Biochemist: The target is a MarR family protein from Coprococcus: MNITDLLVLMQRIGKMHEQMLKELCRQYDLSLIEAKIIAFLHNNPTKDTAGDIVELRMLSKGNVSQAVDLLCQKGLLSKTADQTDRRKTHLSLLPSCENVTGAIDTFQSAFYHNLFDGFSLEEFQMFASLNERLASNVATIYHKGDY

The starting nanobody is: QVQLVESGGGPVEAGGSLRLSCAASGRTASIISMAWFRQAPGKEREFLSVLLPFNGATSIADSVKGRFTMSRDPAKITVYLQMNGLKPEDTAVYYCAAVTGFSSKSYRSPEAYDDWGQGTQVTVSS

Predicted starting complex, target first:
Amino acid sequence: MNITDLLVLMQRIGKMHEQMLKELCRQYDLSLIEAKIIAFLHNNPTKDTAGDIVELRMLSKGNVSQAVDLLCQKGLLSKTADQTDRRKTHLSLLPSCENVTGAIDTFQSAFYHNLFDGFSLEEFQMFASLNERLASNVATIYHKGDY
Amino acid sequence: QVQLVESGGGPVEAGGSLRLSCAASGRTASIISMAWFRQAPGKEREFLSVLLPFNGATSIADSVKGRFTMSRDPAKITVYLQMNGLKPEDTAVYYCAAVTGFSSKSYRSPEAYDDWGQGTQVTVSS
Repeated sequence: MNITDLLVLMQRIGKMHEQMLKELCRQYDLSLIEAKIIAFLHNNPTKDTAGDIVELRMLSKGNVSQAVDLLCQKGLLSKTADQTDRRKTHLSLLPSCENVTGAIDTFQSAFYHNLFDGFSLEEFQMFASLNERLASNVATIYHKGDY
Repeated sequence: QVQLVESGGGPVEAGGSLRLSCAASGRTASIISMAWFRQAPGKEREFLSVLLPFNGATSIADSVKGRFTMSRDPAKITVYLQMNGLKPEDTAVYYCAAVTGFSSKSYRSPEAYDDWGQGTQVTVSS
């Protein structure tokens, strides 16, 4: 497997996940970025700021801010100012999101089923271990400022 | 979070069979692995079996291979442990465990699992 094959695989996995979210968008009348925000907050309960979303999903600050406001207007999300840093805003999914987050969980289960079809327990364990090592190496390089 | 409830334990005569069930509730679609462990008095938890709910892959400990079988209900997150040819040394509390994220820890290790049931007692009389 050359470097091109590796990069294309990563892009295709991301596209598969994005296509899943587009189906949810049609069902619940959400923009793609709105669905990404809901999924992020649902999957990452300890990372609840707009800054976390921008950093970890590599999304535009302006697009995130606009989508957060729209989600609040729809009654799906609430904002709370941080007690110590007024520029930091905490985000919480409201109970009205339960159908959306339930659908996200179902789609993510199907995503795992399709992606890891035919994997043994040992193969899956090895993948998880190797993936964690790659993530650590990438984080180290990123902190050095090389990228 | 995931809540796990074991059932199906009880007294049984040597050579008999039991089928344990573990029902999951909560964020069940996020479960990556489910496992059965047991703990006899004064011993550490012993790995018995593991299953990946999303594709049905399983593994079973050599100590119970041929006697115990793990399976799932494909329609819901419920796993079973079929125990045949039970012996007095199988007497223990049987636990269901689950994890919702990728883990680099061995699936045979209790430390790989975040959520545990209360356990169900199996007592095999001679």

How does it sit?

Structural biologist: Numbering each chain sequentially, binder Ile32, Leu52, Phe54 and Phe102 cover a hydrophobic target patch around Tyr112, Phe116, Leu121 and Phe124. CDR1 also reaches target His42 and Asp105, while CDR3 hydrogen-bonds to target Glu122, Gln125 and Glu132. All structures and outcomes here are computed predictions, untested by experiment.

Biochemist: What happens with the binder swaps p.Phe54Tyr and p.Ser103Gly?

Structural biologist: Phe54 nestles among target Tyr112, His113, Phe116 and Phe124, and Ser103's backbone bonds to target Gln125. The pair is predicted to be severely damaging relative to the parent, meaning the best design so far. No reliable pose emerges to explain why.

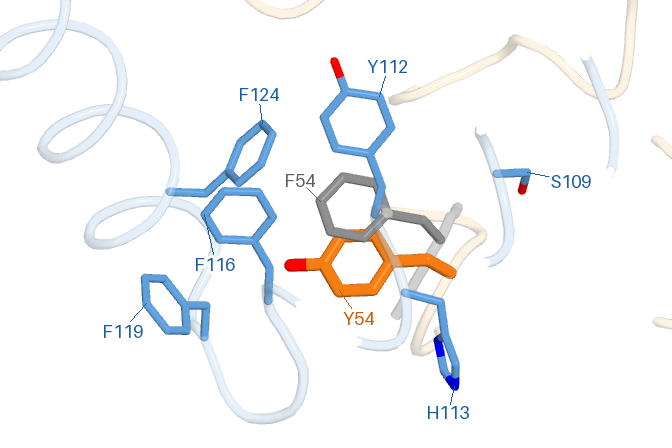
The swap p.Phe54Tyr near target Tyr112 and Phe116, with the old side chain gray, the new orange and target residues blue. Each close-up shows one of several predicted models, with close polar atoms joined by dashes; the text counts only contacts that most of the models share.

Biochemist: What about p.Ala57Tyr, p.Phe102Tyr and p.Ser104Gly?

Structural biologist: Ala57 touches target Ser120, Phe102 the aromatic patch, and Ser104 target Ser129 and Glu132. This round comes out far behind in the prediction, without a dependable pose. Burying one hydroxyl while deleting another that bonds to Glu132 may contribute.

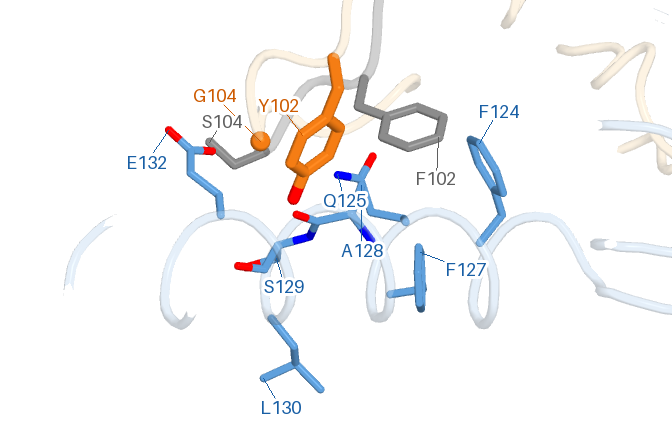
Swaps p.Phe102Tyr and p.Ser104Gly overlaid on the parent's pose, near target Phe124 and Glu132.

Biochemist: And p.Thr58Ser, p.Phe102Arg and p.Lys105His?

Structural biologist: Thr58 grazes target Leu121, Phe102 meets the aromatics, and binder Lys105's backbone bonds to target Gln125. Heavy damage is predicted. The placement is uncertain, but charged arginine probably suits that greasy patch poorly.

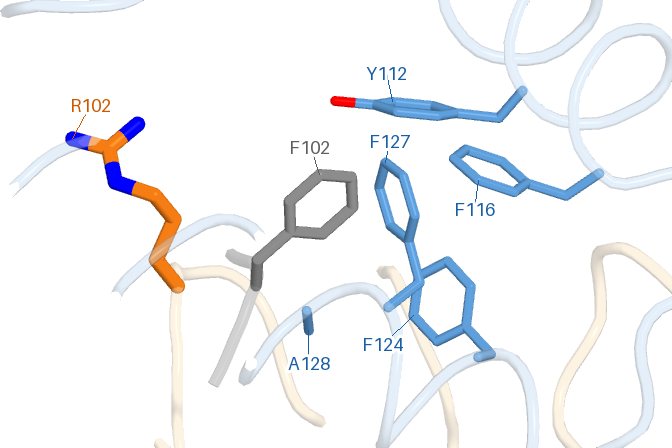
The swap p.Phe102Arg on the parent's pose, near target Phe116 and Phe124.

Biochemist: How do p.Arg27Gln, p.Ala57Val and p.Ser103Lys fare?

Structural biologist: Arg27 bonds to target His42 and Asn43 and pairs with target Asp105; Ala57 and Ser103 meet target Ser120 and Gln125. The variant falls far behind, with no convincing pose. Glutamine cannot keep the salt bridge, though that is only one possible cause.

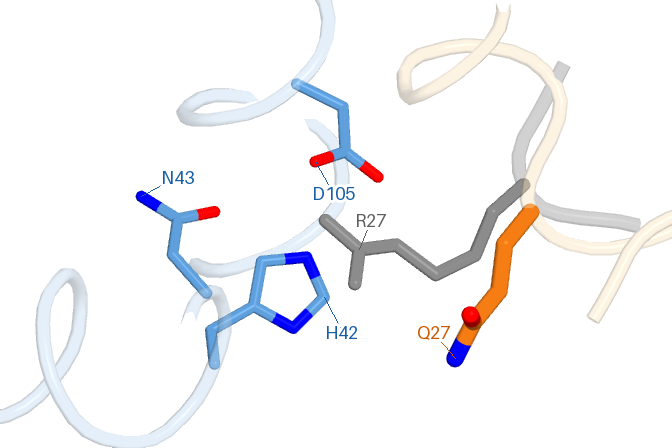
The swap p.Arg27Gln on the parent's pose, beside target His42, Asn43 and Asp105.

Biochemist: What of p.Phe102His with p.Lys105Thr?

Structural biologist: Phe102 lies against the target aromatics, while binder Lys105 contributes a backbone bond. These swaps are predicted to be very damaging. No trustworthy pose results; perhaps histidine is too polar to replace phenylalanine.

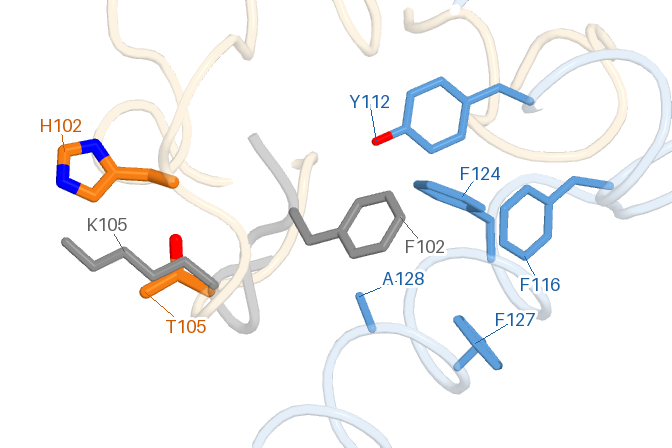
Swaps p.Phe102His and p.Lys105Thr on the parent's pose, with target Phe116 and Phe124.

Biochemist: And p.Val50Ile, p.Phe54His and p.Phe102Gln?

Structural biologist: Val50 touches target Leu121, and both phenylalanines cover the patch. The combination is predicted to be tolerated, about level, so the parent stays. However, the nanobody sits differently: His54 bonds to target Asp105 and Ser109, Gln102 grazes target Met20 and Ala110, and Ile50 has no stable partner. This says little about polar residues in the original pose.

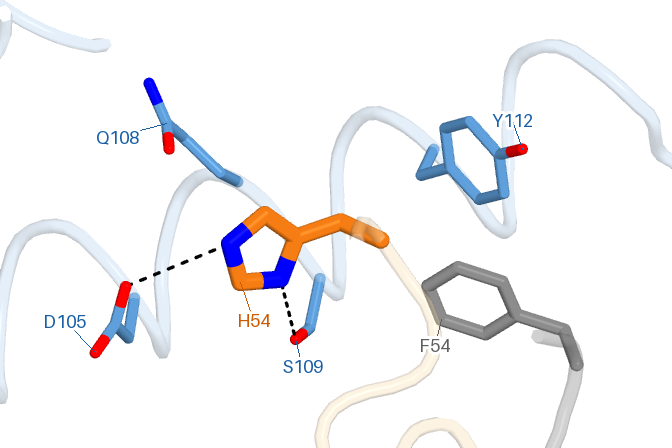
The swap p.Phe54His near target Asp105 and Ser109, with the parent laid onto the new pose.

Biochemist: What do p.Ser33Leu, p.Pro53Ser and p.Ser103Gly do?

Structural biologist: Only Ser103 has a steady contact, its backbone bond to target Gln125. This round comes out ahead in the prediction and becomes the parent. Leu33 brushes target Leu121, Ser53 has no steady partner, and Gly103 skims the target helix around Ala128. Binder Asn55, Ala57 and Ser59 each lose a contact, so contacts don't explain the gain; altered loop flexibility might.

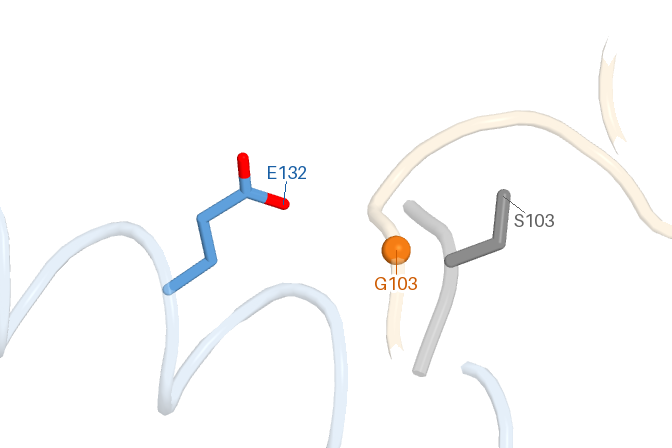
The swap p.Ser103Gly with target Glu132.

Biochemist: From there, what about p.Phe54Tyr and p.Gly101Thr?

Structural biologist: Phe54 occupies the aromatic patch, and Gly101 has no steady partner. The pair is predicted to be advantageous and is carried forward. Tyr54 keeps target Tyr112, Phe116 and Phe124, while Thr101 makes no lasting contact. Binder Asn55 and Ser59 regain their contacts; Arg27 gains target Pro45 but loses its salt bridge and some hydrogen bonds. Since Tyr54 with Gly103 fares badly in the first round, the surrounding loops probably matter.

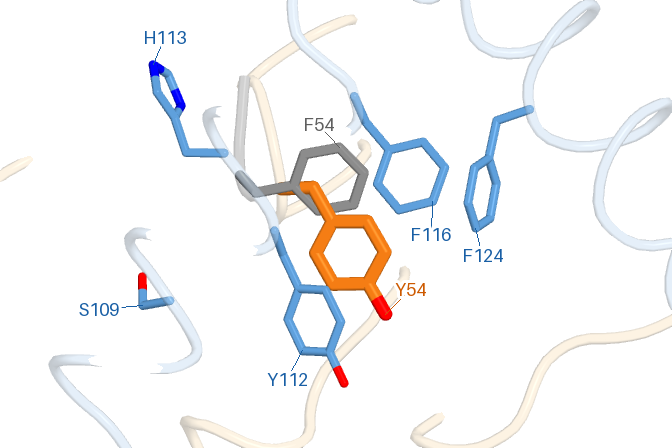
The swap p.Phe54Tyr among target Tyr112, Phe116 and Phe124.

Biochemist: How about p.Ser59His and p.Ser106Leu?

Structural biologist: Ser59 rests on target Leu121, and Ser106 brushes target Gln125. The variant comes out behind. Both contacts persist, but binder Phe102 loses Gln125, so added bulk may nudge CDR3.

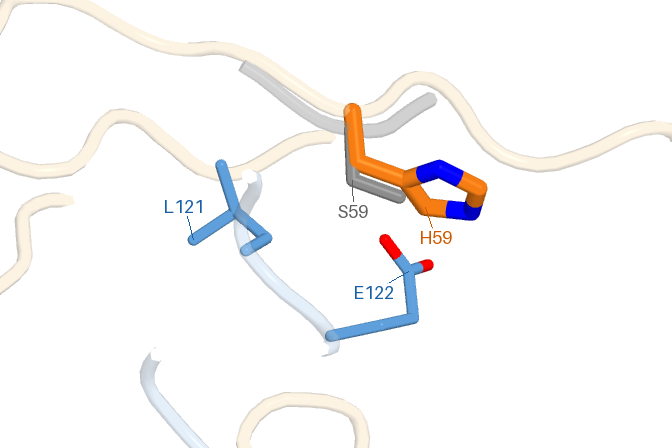
The swap p.Ser59His beside target Leu121 and Glu122.

Biochemist: And p.Ser59Ala with p.Ser106Gly?

Structural biologist: The same serines start against target Leu121 and Gln125. These swaps are predicted to be tolerated, with no gain, and the parent stays. Both contacts survive, suggesting neither hydroxyl is essential.

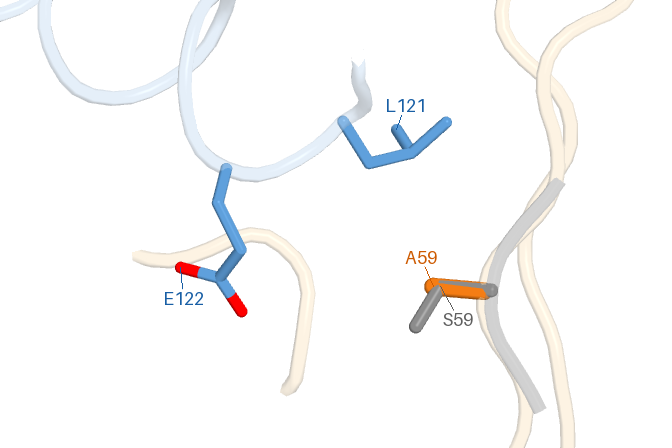
The swap p.Ser59Ala beside target Leu121 and Glu122.

Biochemist: What follows from p.Ala57Arg, p.Gly103Lys and p.Ser104Arg?

Structural biologist: Ala57 grazes target Phe119 and Leu121, Gly103 skims the helix, and Ser104 bonds to target Glu132. The prediction puts this far behind, without a credible pose. Long cationic side chains may crowd the helix despite the nearby glutamate.

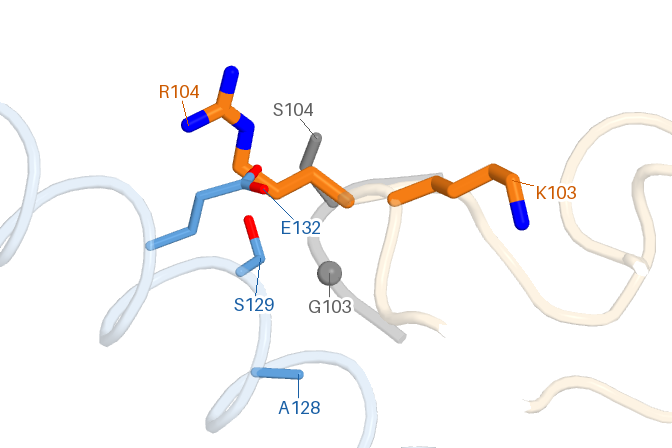
Swaps p.Ser104Arg and p.Gly103Lys on the parent's pose, near target Ala128, Ser129 and Glu132.

Biochemist: And p.Leu33Pro, p.Tyr54Arg and p.Ser104Glu?

Structural biologist: Leu33 brushes target Leu121, Tyr54 meets the aromatics, and Ser104 holds target Glu132. Together the swaps are predicted to be severely damaging. With no clear pose, backbone strain from proline, lost ring packing and repulsion between glutamates all remain plausible.

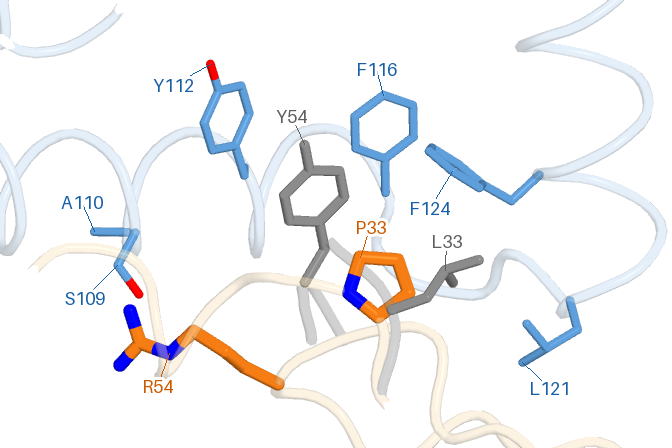
Swaps p.Tyr54Arg and p.Leu33Pro on the parent's pose, near target Tyr112, Leu121 and Phe124.

Biochemist: What about p.Ser59Arg and p.Gly103Ala?

Structural biologist: Ser59 contacts target Leu121, and Gly103 lies lightly along the helix. This round lands far behind. The nanobody relocates, with Arg59 salt-bridging target Asp105 and Ala103 grazing target Thr106. Possibly the original arrangement lacks room for them.

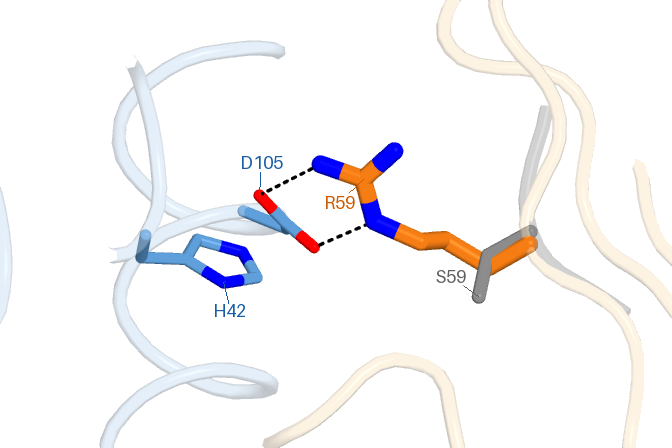
The swap p.Ser59Arg near target His42 and Asp105, with the parent laid onto the new pose.

Biochemist: How do p.Ala29Gly, p.Tyr54Phe and p.Phe102Thr compare?

Structural biologist: Ala29 touches target Asp105, Tyr54 the aromatics, and Phe102 target Phe124, Gln125 and Ala128. They come out behind in the prediction. Gly29 hardly reaches Asp105, Phe54 lacks the backbone bond to target His113, and Thr102 retains only Phe124. Reduced packing is a likely cost.

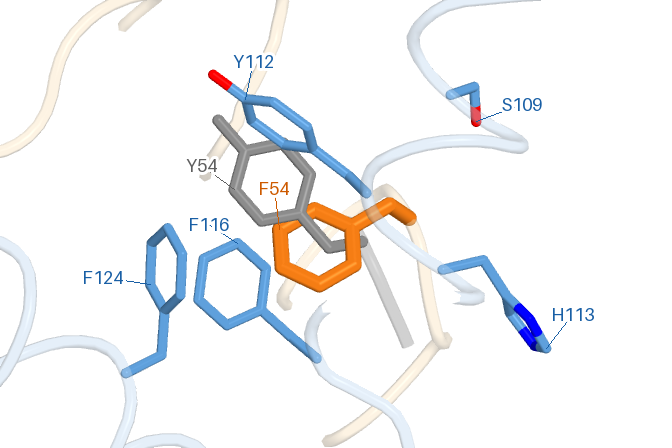
The swap p.Tyr54Phe among target Tyr112, His113 and Phe116.

Biochemist: And p.Thr58Ile, p.Ser106Val and p.Tyr107Val?

Structural biologist: Thr58 and Ser106 graze target Leu121 and Gln125; Tyr107 lies against both and bonds to target Glu122. The set is predicted to be damaging. The light contacts persist, but Val107 keeps only Gln125. Losing tyrosine's reach probably matters, even though binder Ser59 picks up Glu122.

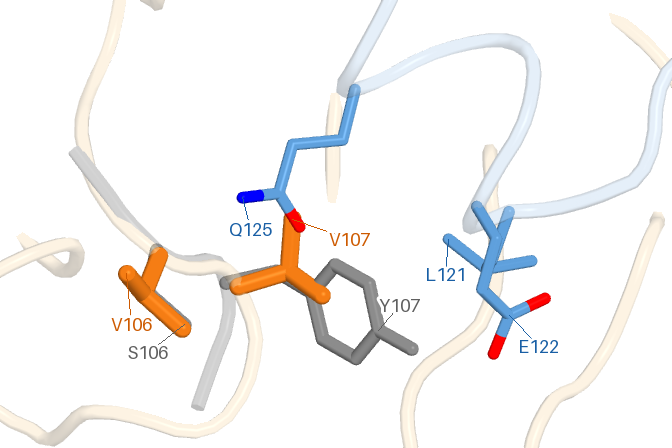
Swaps p.Tyr107Val and p.Ser106Val near target Leu121, Glu122 and Gln125.

Biochemist: What of p.Asn55Lys, p.Phe102Tyr and p.Ser104Ala?

Structural biologist: Asn55 bonds to the target backbone at Phe116 and Phe119, Phe102 sits against target Phe124, and Ser104 bonds to target Glu132. The variant trails far behind. The pose shifts, Tyr102 meets target Tyr112 and Phe124, and neither Lys55 nor Ala104 keeps those hydrogen bonds, which may help position the loops.

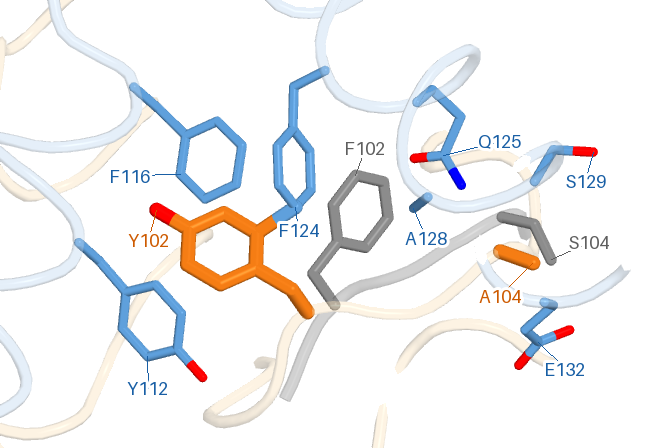
Swaps p.Phe102Tyr and p.Ser104Ala near target Phe124 and Glu132, with the parent laid onto the new pose.

Biochemist: And p.Phe102Leu, p.Ser106Arg and p.Tyr107Arg?

Structural biologist: All three old residues touch target Gln125, with Phe102 also on target Phe124 and Ala128, and Tyr107 on target Leu121 and Glu122. Large damage is predicted. Leu102 keeps only Phe124, Arg107 only Gln125, and Arg106 nothing steady; binder Ser104 also loses a bond to target Glu132. The rings probably cover this helix better.

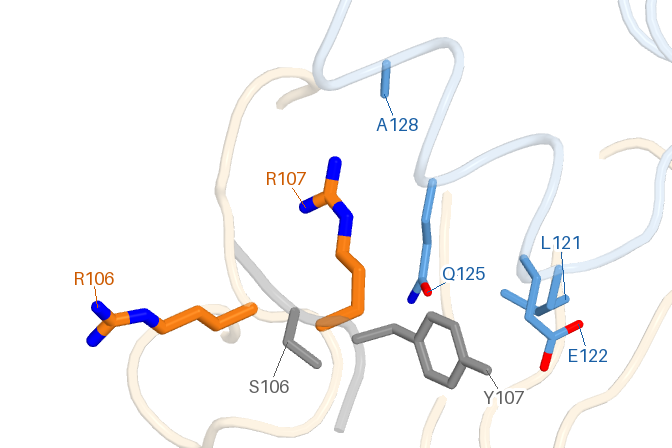
Swaps p.Tyr107Arg and p.Ser106Arg near target Leu121, Glu122 and Gln125.

Biochemist: Which design is best overall?

Structural biologist: The one carrying p.Ser33Leu, p.Pro53Ser, p.Phe54Tyr, p.Gly101Thr and p.Ser103Gly. It comes out far ahead of the start, with a confidently predicted interface: QVQLVESGGGPVEAGGSLRLSCAASGRTASIILMAWFRQAPGKEREFLSVLLSYNGATSIADSVKGRFTMSRDPAKITVYLQMNGLKPEDTAVYYCAAVTTFGSKSYRSPEAYDDWGQGTQVTVSS

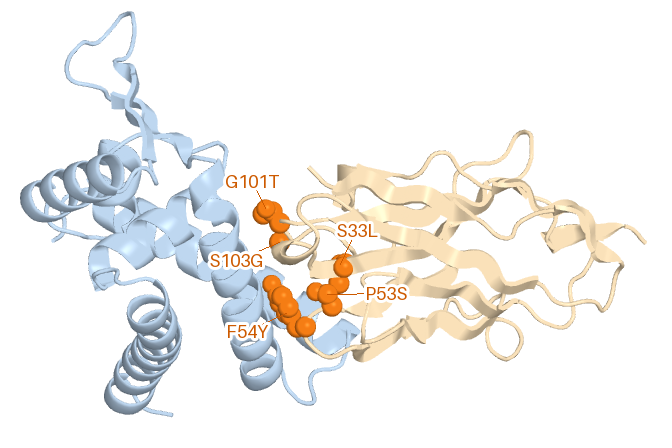
The final complex, target pale blue and binder pale orange, with side chains changed from the start as orange spheres.

Biochemist: So what does this target want?

Structural biologist: The predictions favor aromatic rings at binder positions 54 and 102, supported by hydrophobic Ile32, Val50 and Leu52, over the target patch around Phe124. Around that core, they favor binder Asn55 bonding to the target backbone, Ser104 to target Glu132, and Tyr107 spanning target Leu121, Glu122 and Gln125. Small residues appear to suit binder positions 59, 103 and 106, while Leu33, Ser53 and Thr101 may help through loop shape.

Because the swaps come in groups, each preference is an inference. Still, the predictions argue against charge on the aromatic patch, bulk at those small positions, and giving up Phe102, Ser104 or Tyr107.